# Side-chain swaps in a minibinder against a Deinococcus DinB-like protein

The target was a DinB-like domain-containing protein from Deinococcus.

Target sequence: MTNLAEVVAKQLPFLRSITEEQAERRPAPDVWCAKEILGHLIDSGVNNHARFVRASREEGLDLPGYDQNAWVEAGTYSGRPWADVLELWAGYQQHLAQVMASLPVSSLDHTLRVGGGEPVTLRFLTQEYVTHQVHHLAQIRERTGV

Starting binder sequence: NEELDRLKALSRAYADENIRIRDRMQVAKKKGGKAGLARYKELMEQFGEVDAKKNVVTDQIEALEAELAAQ

Here is the predicted structure of the unmutated complex.
């Protein structure tokens, strides 16, 4: 799996090429535009940042999930300039890449539960986080037609 | 250019495969439990393998496009 820093670096030129019109496209009123998809990736970063650090220090935690629709709604991403949402996303992912690199190797086998689910390892959670970013970045590419 | 067309078709095929893998990941996640998690982990590994292959093809497309533009 490509690490988070590499994902960000590879995607930035494409993301910077997106115009405001492209970023606001929605196939239907209840479908996220690119601004909202990228905002969701910011929200995912905030929530997983807390999970990574907490689980690195403690075994067996029960940590909350979150309501992704409510978070995007509160974020008001569709009303913000694309460039602003993009720079926030990029800066936070670059920071989170450093956080992930700093996690002690011994902590990667720590387990946790998220939102009442099955126990997973911190290693799995970091891998799933990057997969989720890749998936939604591809969704942005589809949504914008770039 | 036949090679560029082939690479673009290959890139689309990998992208389509990852859409199917992601759909199956959602099914496994909804199923839940130990079996659902195990299936999710298998699918996530497959997604990563396909994504890596797609990235190689994307790099090849970019290199060939640059080469052709220099002609």
């Amino acid at each position: 799996m490509t690490n988070l820093a590499e994902v960000v670096a590879k995607q930035l030129p494409f993301l910077r090429s997106i115009t405001e019109e492209q970023a606001e496209r929605r196939p239907a009123p209840d479908v996220w535009c690119a601004k909202e998809i990228l905002g969701h990736l910011i929200d995912s970063g905030v929530n997983n940042h807390a999970r990574f650090v907490r689980a690195s220090r403690e075994e067996g935690l029960d940590l909350p999930g979150y309501d992704q629709n409510a978070w995007v709604e509160a974020g008001t991403y569709s009303g913000r300039p694309w460039a602003d949402v993009l720079e926030l996303w990029a800066g936070y992912q670059q920071h989170l890449a450093q956080v992930m690199a700093s996690l002690p190797v011994s902590s990667l086998d720590h387990t946790l539960r998220v939102g009442g689910g099955e126990p997973v390892t911190l290693r799995f959670l970091t891998q799933e986080y990057v997969t989720h970013q890749v998936h939604h970045l591809a969704q942005i590419r589809e949504r914008t037609g770039v | 250019n036949e090679e560029l067309d082939r690479l673009k078709a290959l890139s689309r095929a990998y992208a389509d495969e990852n859409i199917r893998i992601r759909d199956r990941m959602q099914v496994a996640k909804k199923k839940g439990g130990k079996a659902g998690l195990a299936r999710y982990k298998e699918l996530m590994e497959q997604f990563g393998e396909v994504d890596a292959k797609k990235n190689v093809v994307t790099d090849q497309i970019e290199a060939l496009e640059a080469e052709l533009a220099a002609q």

All structures and outcomes described here were predicted by computation, and none was verified by measurement.

## Step 1: leucine 37 to tyrosine

Against the starting binder, the leucine 37 to tyrosine variant lost heavily on predicted affinity. Leu37, on the binder's second helix, had rested against target Val120 and Phe124. The variant could not be placed reliably, so its contacts were unknown, but a larger side chain tipped with a hydroxyl may have suited this nonpolar patch poorly.

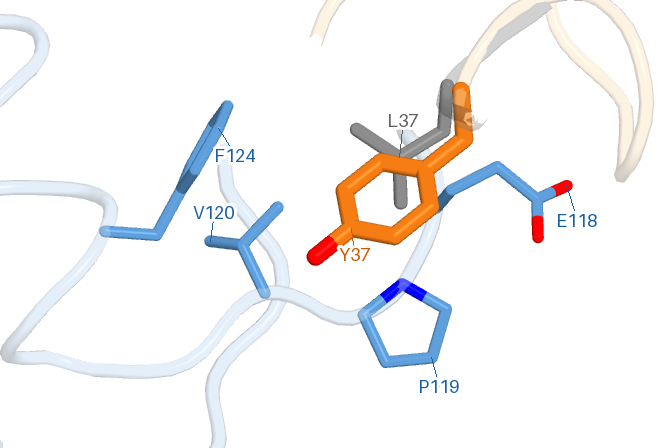
Binder leucine 37 (gray) to tyrosine (orange), with target Glu118, Pro119, Val120 and Phe124 in blue. Each close-up shows one of several predicted models, with close polar atoms joined by dashes; the text follows the consensus of the predictions, so the two can differ.

## Step 2: glycine 48 to asparagine and threonine 58 to aspartate

Next came glycine 48 to asparagine with threonine 58 to aspartate, both on the second helix. The pair greatly helped predicted binding and became the running best. Gly48 had only grazed target Met1, whereas Asn48 formed a hydrogen bond to target Thr131. Position 58 made no lasting contact before or after. Asn48 was thus the likelier contributor, though neither swap was tested alone.

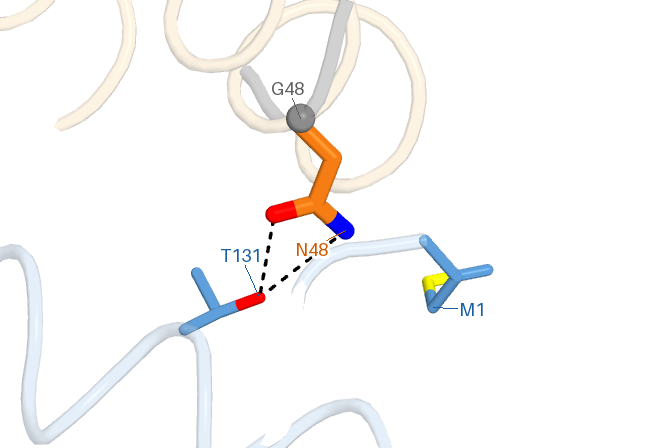
Binder glycine 48 to asparagine, with target Met1 and Thr131.

## Step 3: aspartate 59 to tyrosine

Changing aspartate 59 to tyrosine strongly destabilized the modelled complex. On the second helix, Asp59 had formed a salt bridge with target Lys10, while the uncharged tyrosine lay against target Val134. The binder shifted, and its Met44 lost contact with target Gln127. The charge pair had probably helped hold the helix in register.

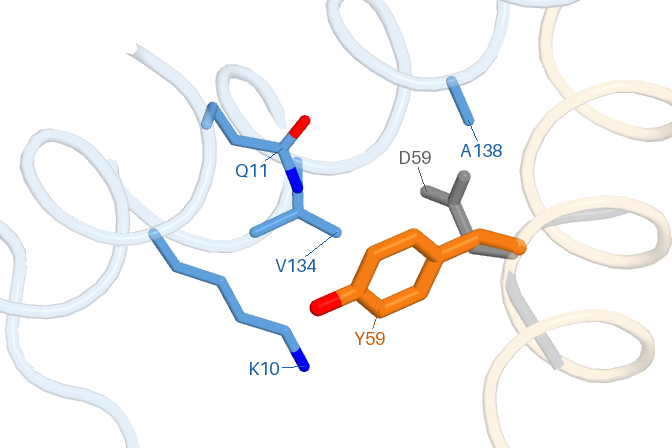
Binder aspartate 59 to tyrosine, the old binder laid onto the new pose, with target Lys10, Gln11, Val134 and Ala138.

## Step 4: tyrosine 40 to histidine and lysine 41 to leucine

For tyrosine 40 to histidine with lysine 41 to leucine, the computed binding outlook was strongly negative. Both original second-helix residues had pressed against target Phe124, and Tyr40 had also contacted and hydrogen-bonded to target Glu128. No dependable arrangement emerged for the variant. The shorter histidine may have failed to reach the glutamate, but the loss could not be assigned to either swap.

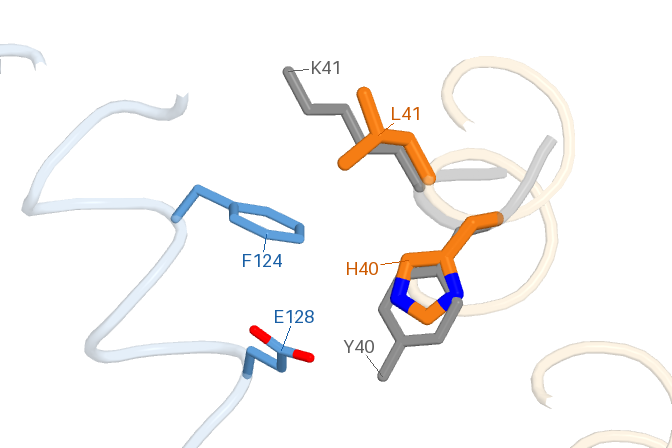
Binder tyrosine 40 to histidine and lysine 41 to leucine, laid onto the earlier pose, with target Phe124 and Glu128.

## Step 5: methionine 25 to phenylalanine and asparagine 55 to tryptophan

The combination of methionine 25 to phenylalanine and asparagine 55 to tryptophan was predicted to underperform the running best by far. On the first helix, Phe25 settled against target Thr131, which Met25 had only brushed. On the second, Asn55 had hydrogen-bonded to target Thr2 and touched Lys10, while Trp55 lay against target Glu6, Val7 and Lys10 without that bond. The lost bond or the bulk of either ring may have outweighed the added contact.

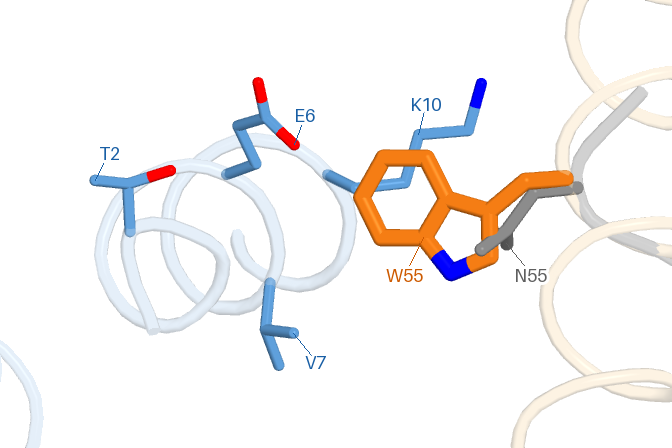
Binder asparagine 55 to tryptophan, with target Thr2, Glu6, Val7 and Lys10.

## Step 6: isoleucine 19 to tyrosine

Once isoleucine 19 to tyrosine was introduced on the first helix, the predicted interaction weakened sharply. Ile19 had leaned on target Glu142, but the tyrosine met target His135 instead. Binder Arg22 gained contact with target His132, while binder Leu37 parted from target Phe124. Accommodating the ring apparently disturbed packing well beyond its own position.

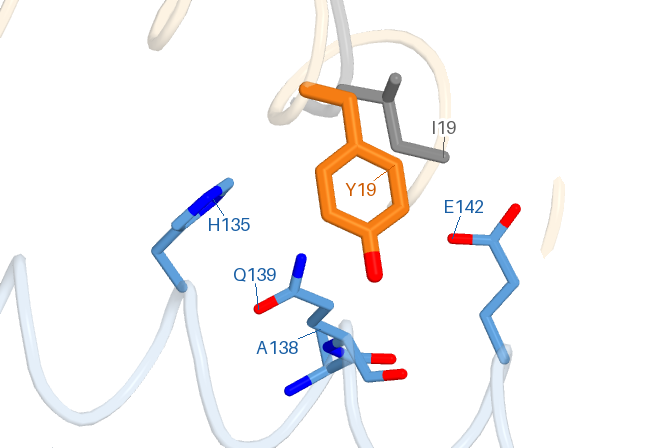
Binder isoleucine 19 to tyrosine, with target His135, Ala138, Gln139 and Glu142.

## Step 7: phenylalanine 47 to glycine

Against the running best, the phenylalanine 47 to glycine variant lost by a wide margin on predicted affinity. From the second helix, Phe47 had covered target Thr131, Val134 and His135, which lay on neighboring helical turns. Glycine kept no persistent contact. It probably left that surface uncovered, and its flexibility may also have loosened the binder's helix.

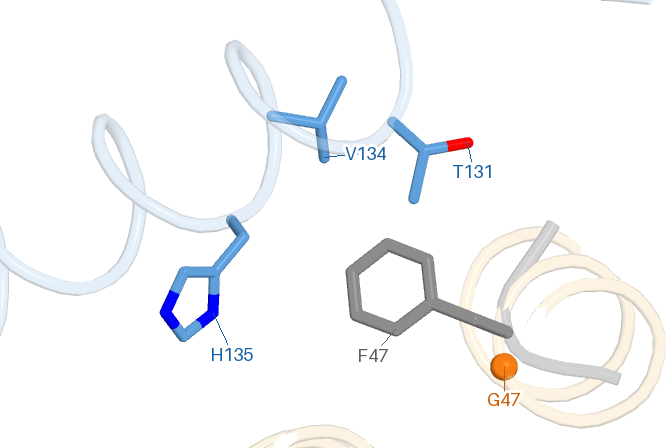
Binder phenylalanine 47 to glycine, with target Thr131, Val134 and His135.

## Step 8: isoleucine 19 to asparagine

The next swap was isoleucine 19 to asparagine. It helped predicted binding and joined the running best. Where isoleucine had merely rested against target Glu142, asparagine formed a hydrogen bond to it. An amide can donate such a bond to a carboxylate, which plausibly made it a better partner than a hydrocarbon, without the bulk of tyrosine.

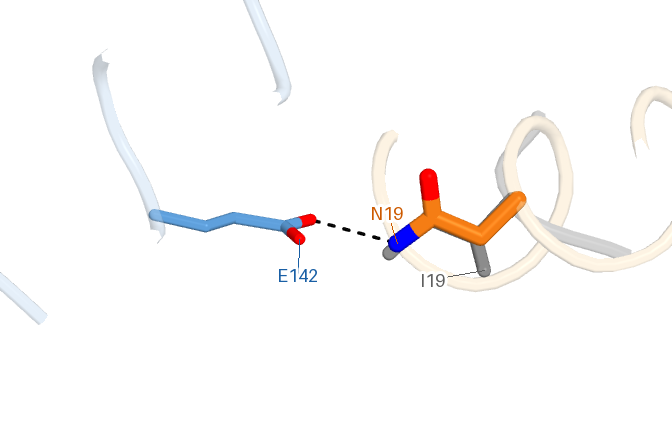
Binder isoleucine 19 to asparagine, with target Glu142.

## Step 9: lysine 29 to glutamate

The outcome of lysine 29 to glutamate was a much less stable predicted complex. Lys29, on the first helix, had made only glancing contact with target Glu128, and the variant found no convincing position on the target. Charges act beyond touching distance, so repulsion between the two glutamates was a reasonable explanation.

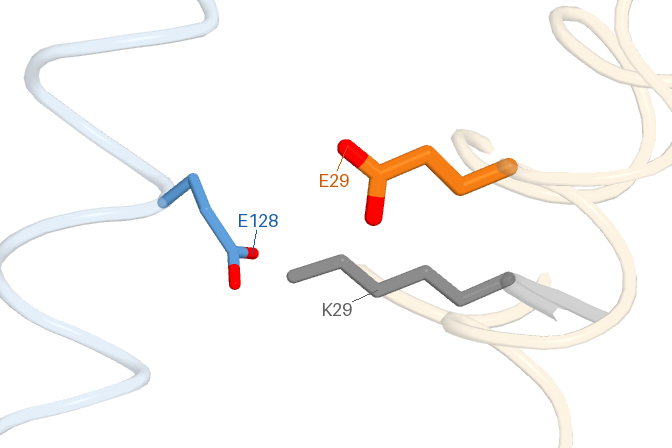
Binder lysine 29 to glutamate, with target Glu128.

## Step 10: leucine 37 to phenylalanine

With leucine 37 to phenylalanine, the predicted binding outlook was negative. The ring kept leucine's contacts with target Val120 and Phe124 and added Glu118, so the contacts alone did not explain the loss. Together with the larger drop for tyrosine, it suggested that this site preferred a branched aliphatic side chain to a flat ring.

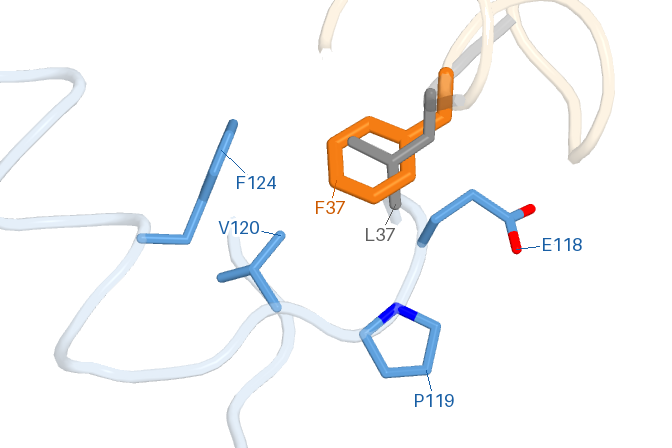
Binder leucine 37 to phenylalanine, with target Glu118, Pro119, Val120 and Phe124.

## Step 11: lysine 29 to serine and asparagine 55 to isoleucine

Taken together, lysine 29 to serine and asparagine 55 to isoleucine stood far below the running best in computed binding. The binder sat differently on the target. Its position 29 skimmed target Thr121 instead of Glu128, and its position 55 moved from target Lys10 to His135. Losing a positive charge or adding a nonpolar side chain could have encouraged the rearrangement, but their effects were not separated.

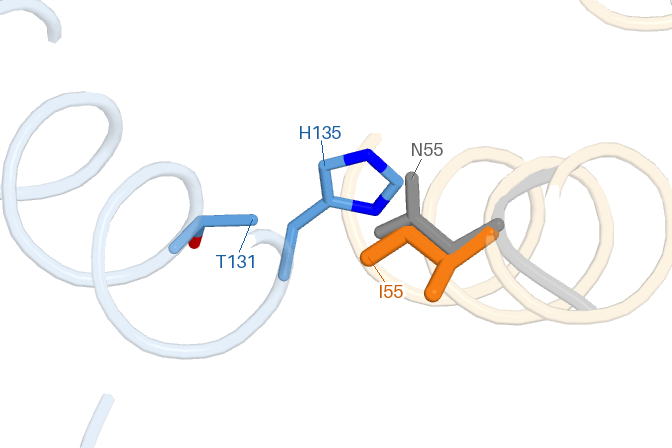
Binder asparagine 55 to isoleucine, the old binder laid onto the new pose, with target Thr131 and His135.

## Step 12: phenylalanine 47 to asparagine

After phenylalanine 47 was changed to asparagine, the modelled interaction became much weaker. Of the ring's partners, target Thr131, Val134 and His135, asparagine reached only Thr131, and faintly. A short polar side chain seemed unable to replace a broad nonpolar face.

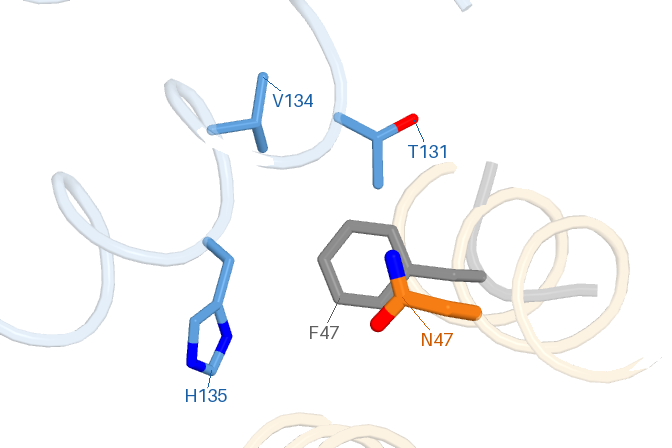
Binder phenylalanine 47 to asparagine, with target Thr131, Val134 and His135.

## Step 13: tyrosine 40 to tryptophan and phenylalanine 47 to leucine

Against the running best, the variant with tyrosine 40 to tryptophan and phenylalanine 47 to leucine lost heavily on expected affinity. Its placement was too uncertain to reveal new contacts. The swaps replaced both the tyrosine that had bonded to target Glu128 and the ring that had spanned target Thr131, Val134 and His135. Either could have contributed.

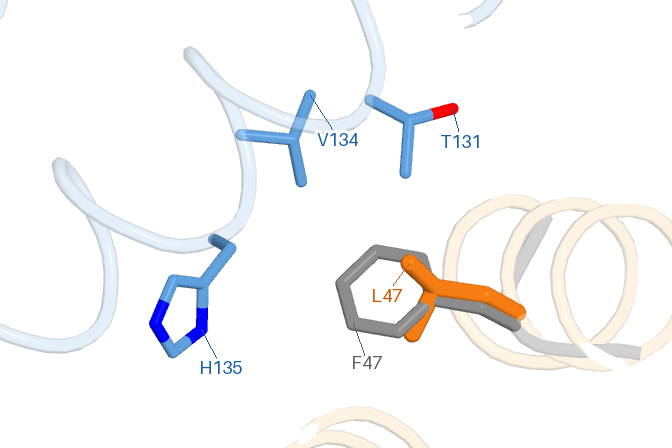
Binder phenylalanine 47 to leucine, laid onto the earlier pose, with target Thr131, Val134 and His135.

## Step 14: arginine 22 to tryptophan

Then came arginine 22 to tryptophan, on the first helix. It improved predicted binding and was carried into the running best. Arg22 had lain against target His135. Trp22 kept that contact, added a hydrogen bond to the same residue and reached target His132. The indole, a rigid aromatic surface with a hydrogen-bond donor, appeared well matched to the pair of histidines.

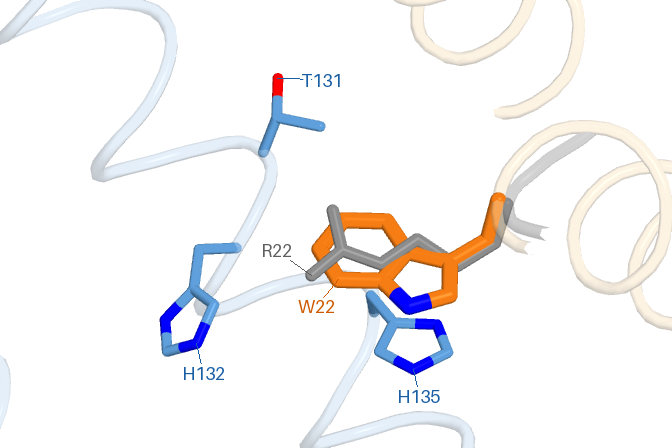
Binder arginine 22 to tryptophan, with target Thr131, His132 and His135.

## Step 15: asparagine 48 to methionine

Changing asparagine 48 to methionine left the predicted stability of the complex about the same, and the running best kept asparagine. Asn48 had touched target Met1 and hydrogen-bonded to Thr131. Methionine nestled against target Thr2 and Thr131, while binder Asp51 gained contact with target Val134. The new packing apparently compensated for the lost bond.

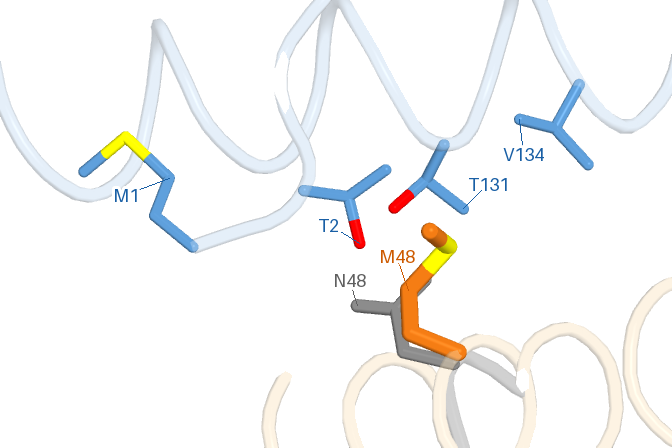
Binder asparagine 48 to methionine, with target Met1, Thr2, Thr131 and Val134.

## Step 16: phenylalanine 47 to leucine

For phenylalanine 47 to leucine alone, the modelled binding outlook was negative. Leucine scarcely reached target Thr131 and gave up the ring's contacts with Val134 and His135. The loss was milder than those for glycine and asparagine in earlier backgrounds, suggesting that nonpolar character helped but that the ring's reach mattered too.

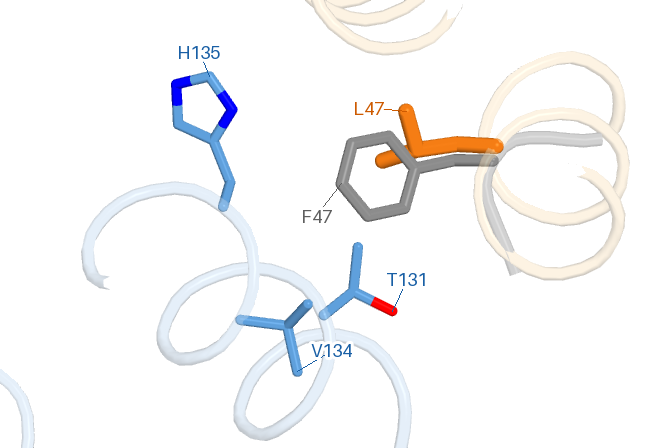
Binder phenylalanine 47 to leucine, with target Thr131, Val134 and His135.

## The final design and what the predictions favored

Final binder sequence: NEELDRLKALSRAYADENNRIWDRMQVAKKKGGKAGLARYKELMEQFNEVDAKKNVVDDQIEALEAELAAQ

The overall best, from step 14, carried isoleucine 19 to asparagine, arginine 22 to tryptophan, glycine 48 to asparagine and threonine 58 to aspartate. It ranked far above the start in predicted binding, and its interface was modelled with confidence.

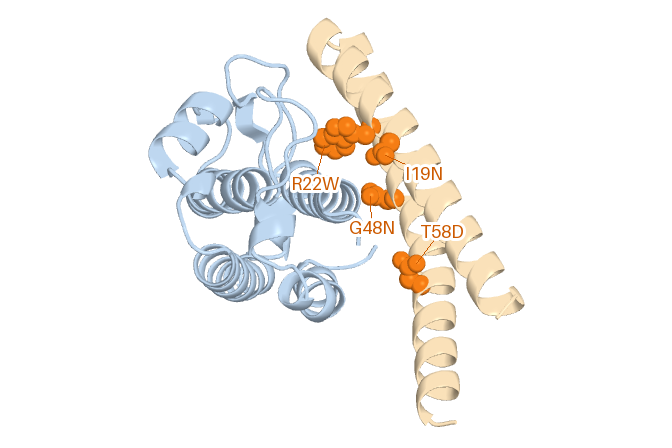
The whole final complex, with the target pale blue, the binder pale orange and side chains that differ from the start as orange spheres.

The predictions favored a closely fitted core along the binder's second helix. Aliphatic Leu37, aromatic Tyr40 and the long side chains of Lys41 and Met44 gathered around target Phe124, with Tyr40 also bonding to target Glu128. Binder Phe47 covered target Thr131, Val134 and His135. Single swaps supported the preferences at 37 and 47, whereas 40 and 41 changed only in pairs and 44 was never varied.

Around this core, the predictions favored a small hydrogen-bonding side chain at binder position 19 for target Glu142, tryptophan at 22 for target His132 and His135, and an acid at 59 for target Lys10. At 48, asparagine and methionine served about equally beside target Thr131. Binder Asp16 remained near target Glu142, a possible repulsion that went untested.

The predictions disfavored rings at binder position 37, tyrosine at 19 or 59, smaller side chains at 47 and a negative charge at 29. Nonpolar replacements at 55 also fared poorly, though only paired swaps tested them. Extra contact alone did not reliably improve predicted binding, and added size seemed to pay only where shape and chemistry matched the target.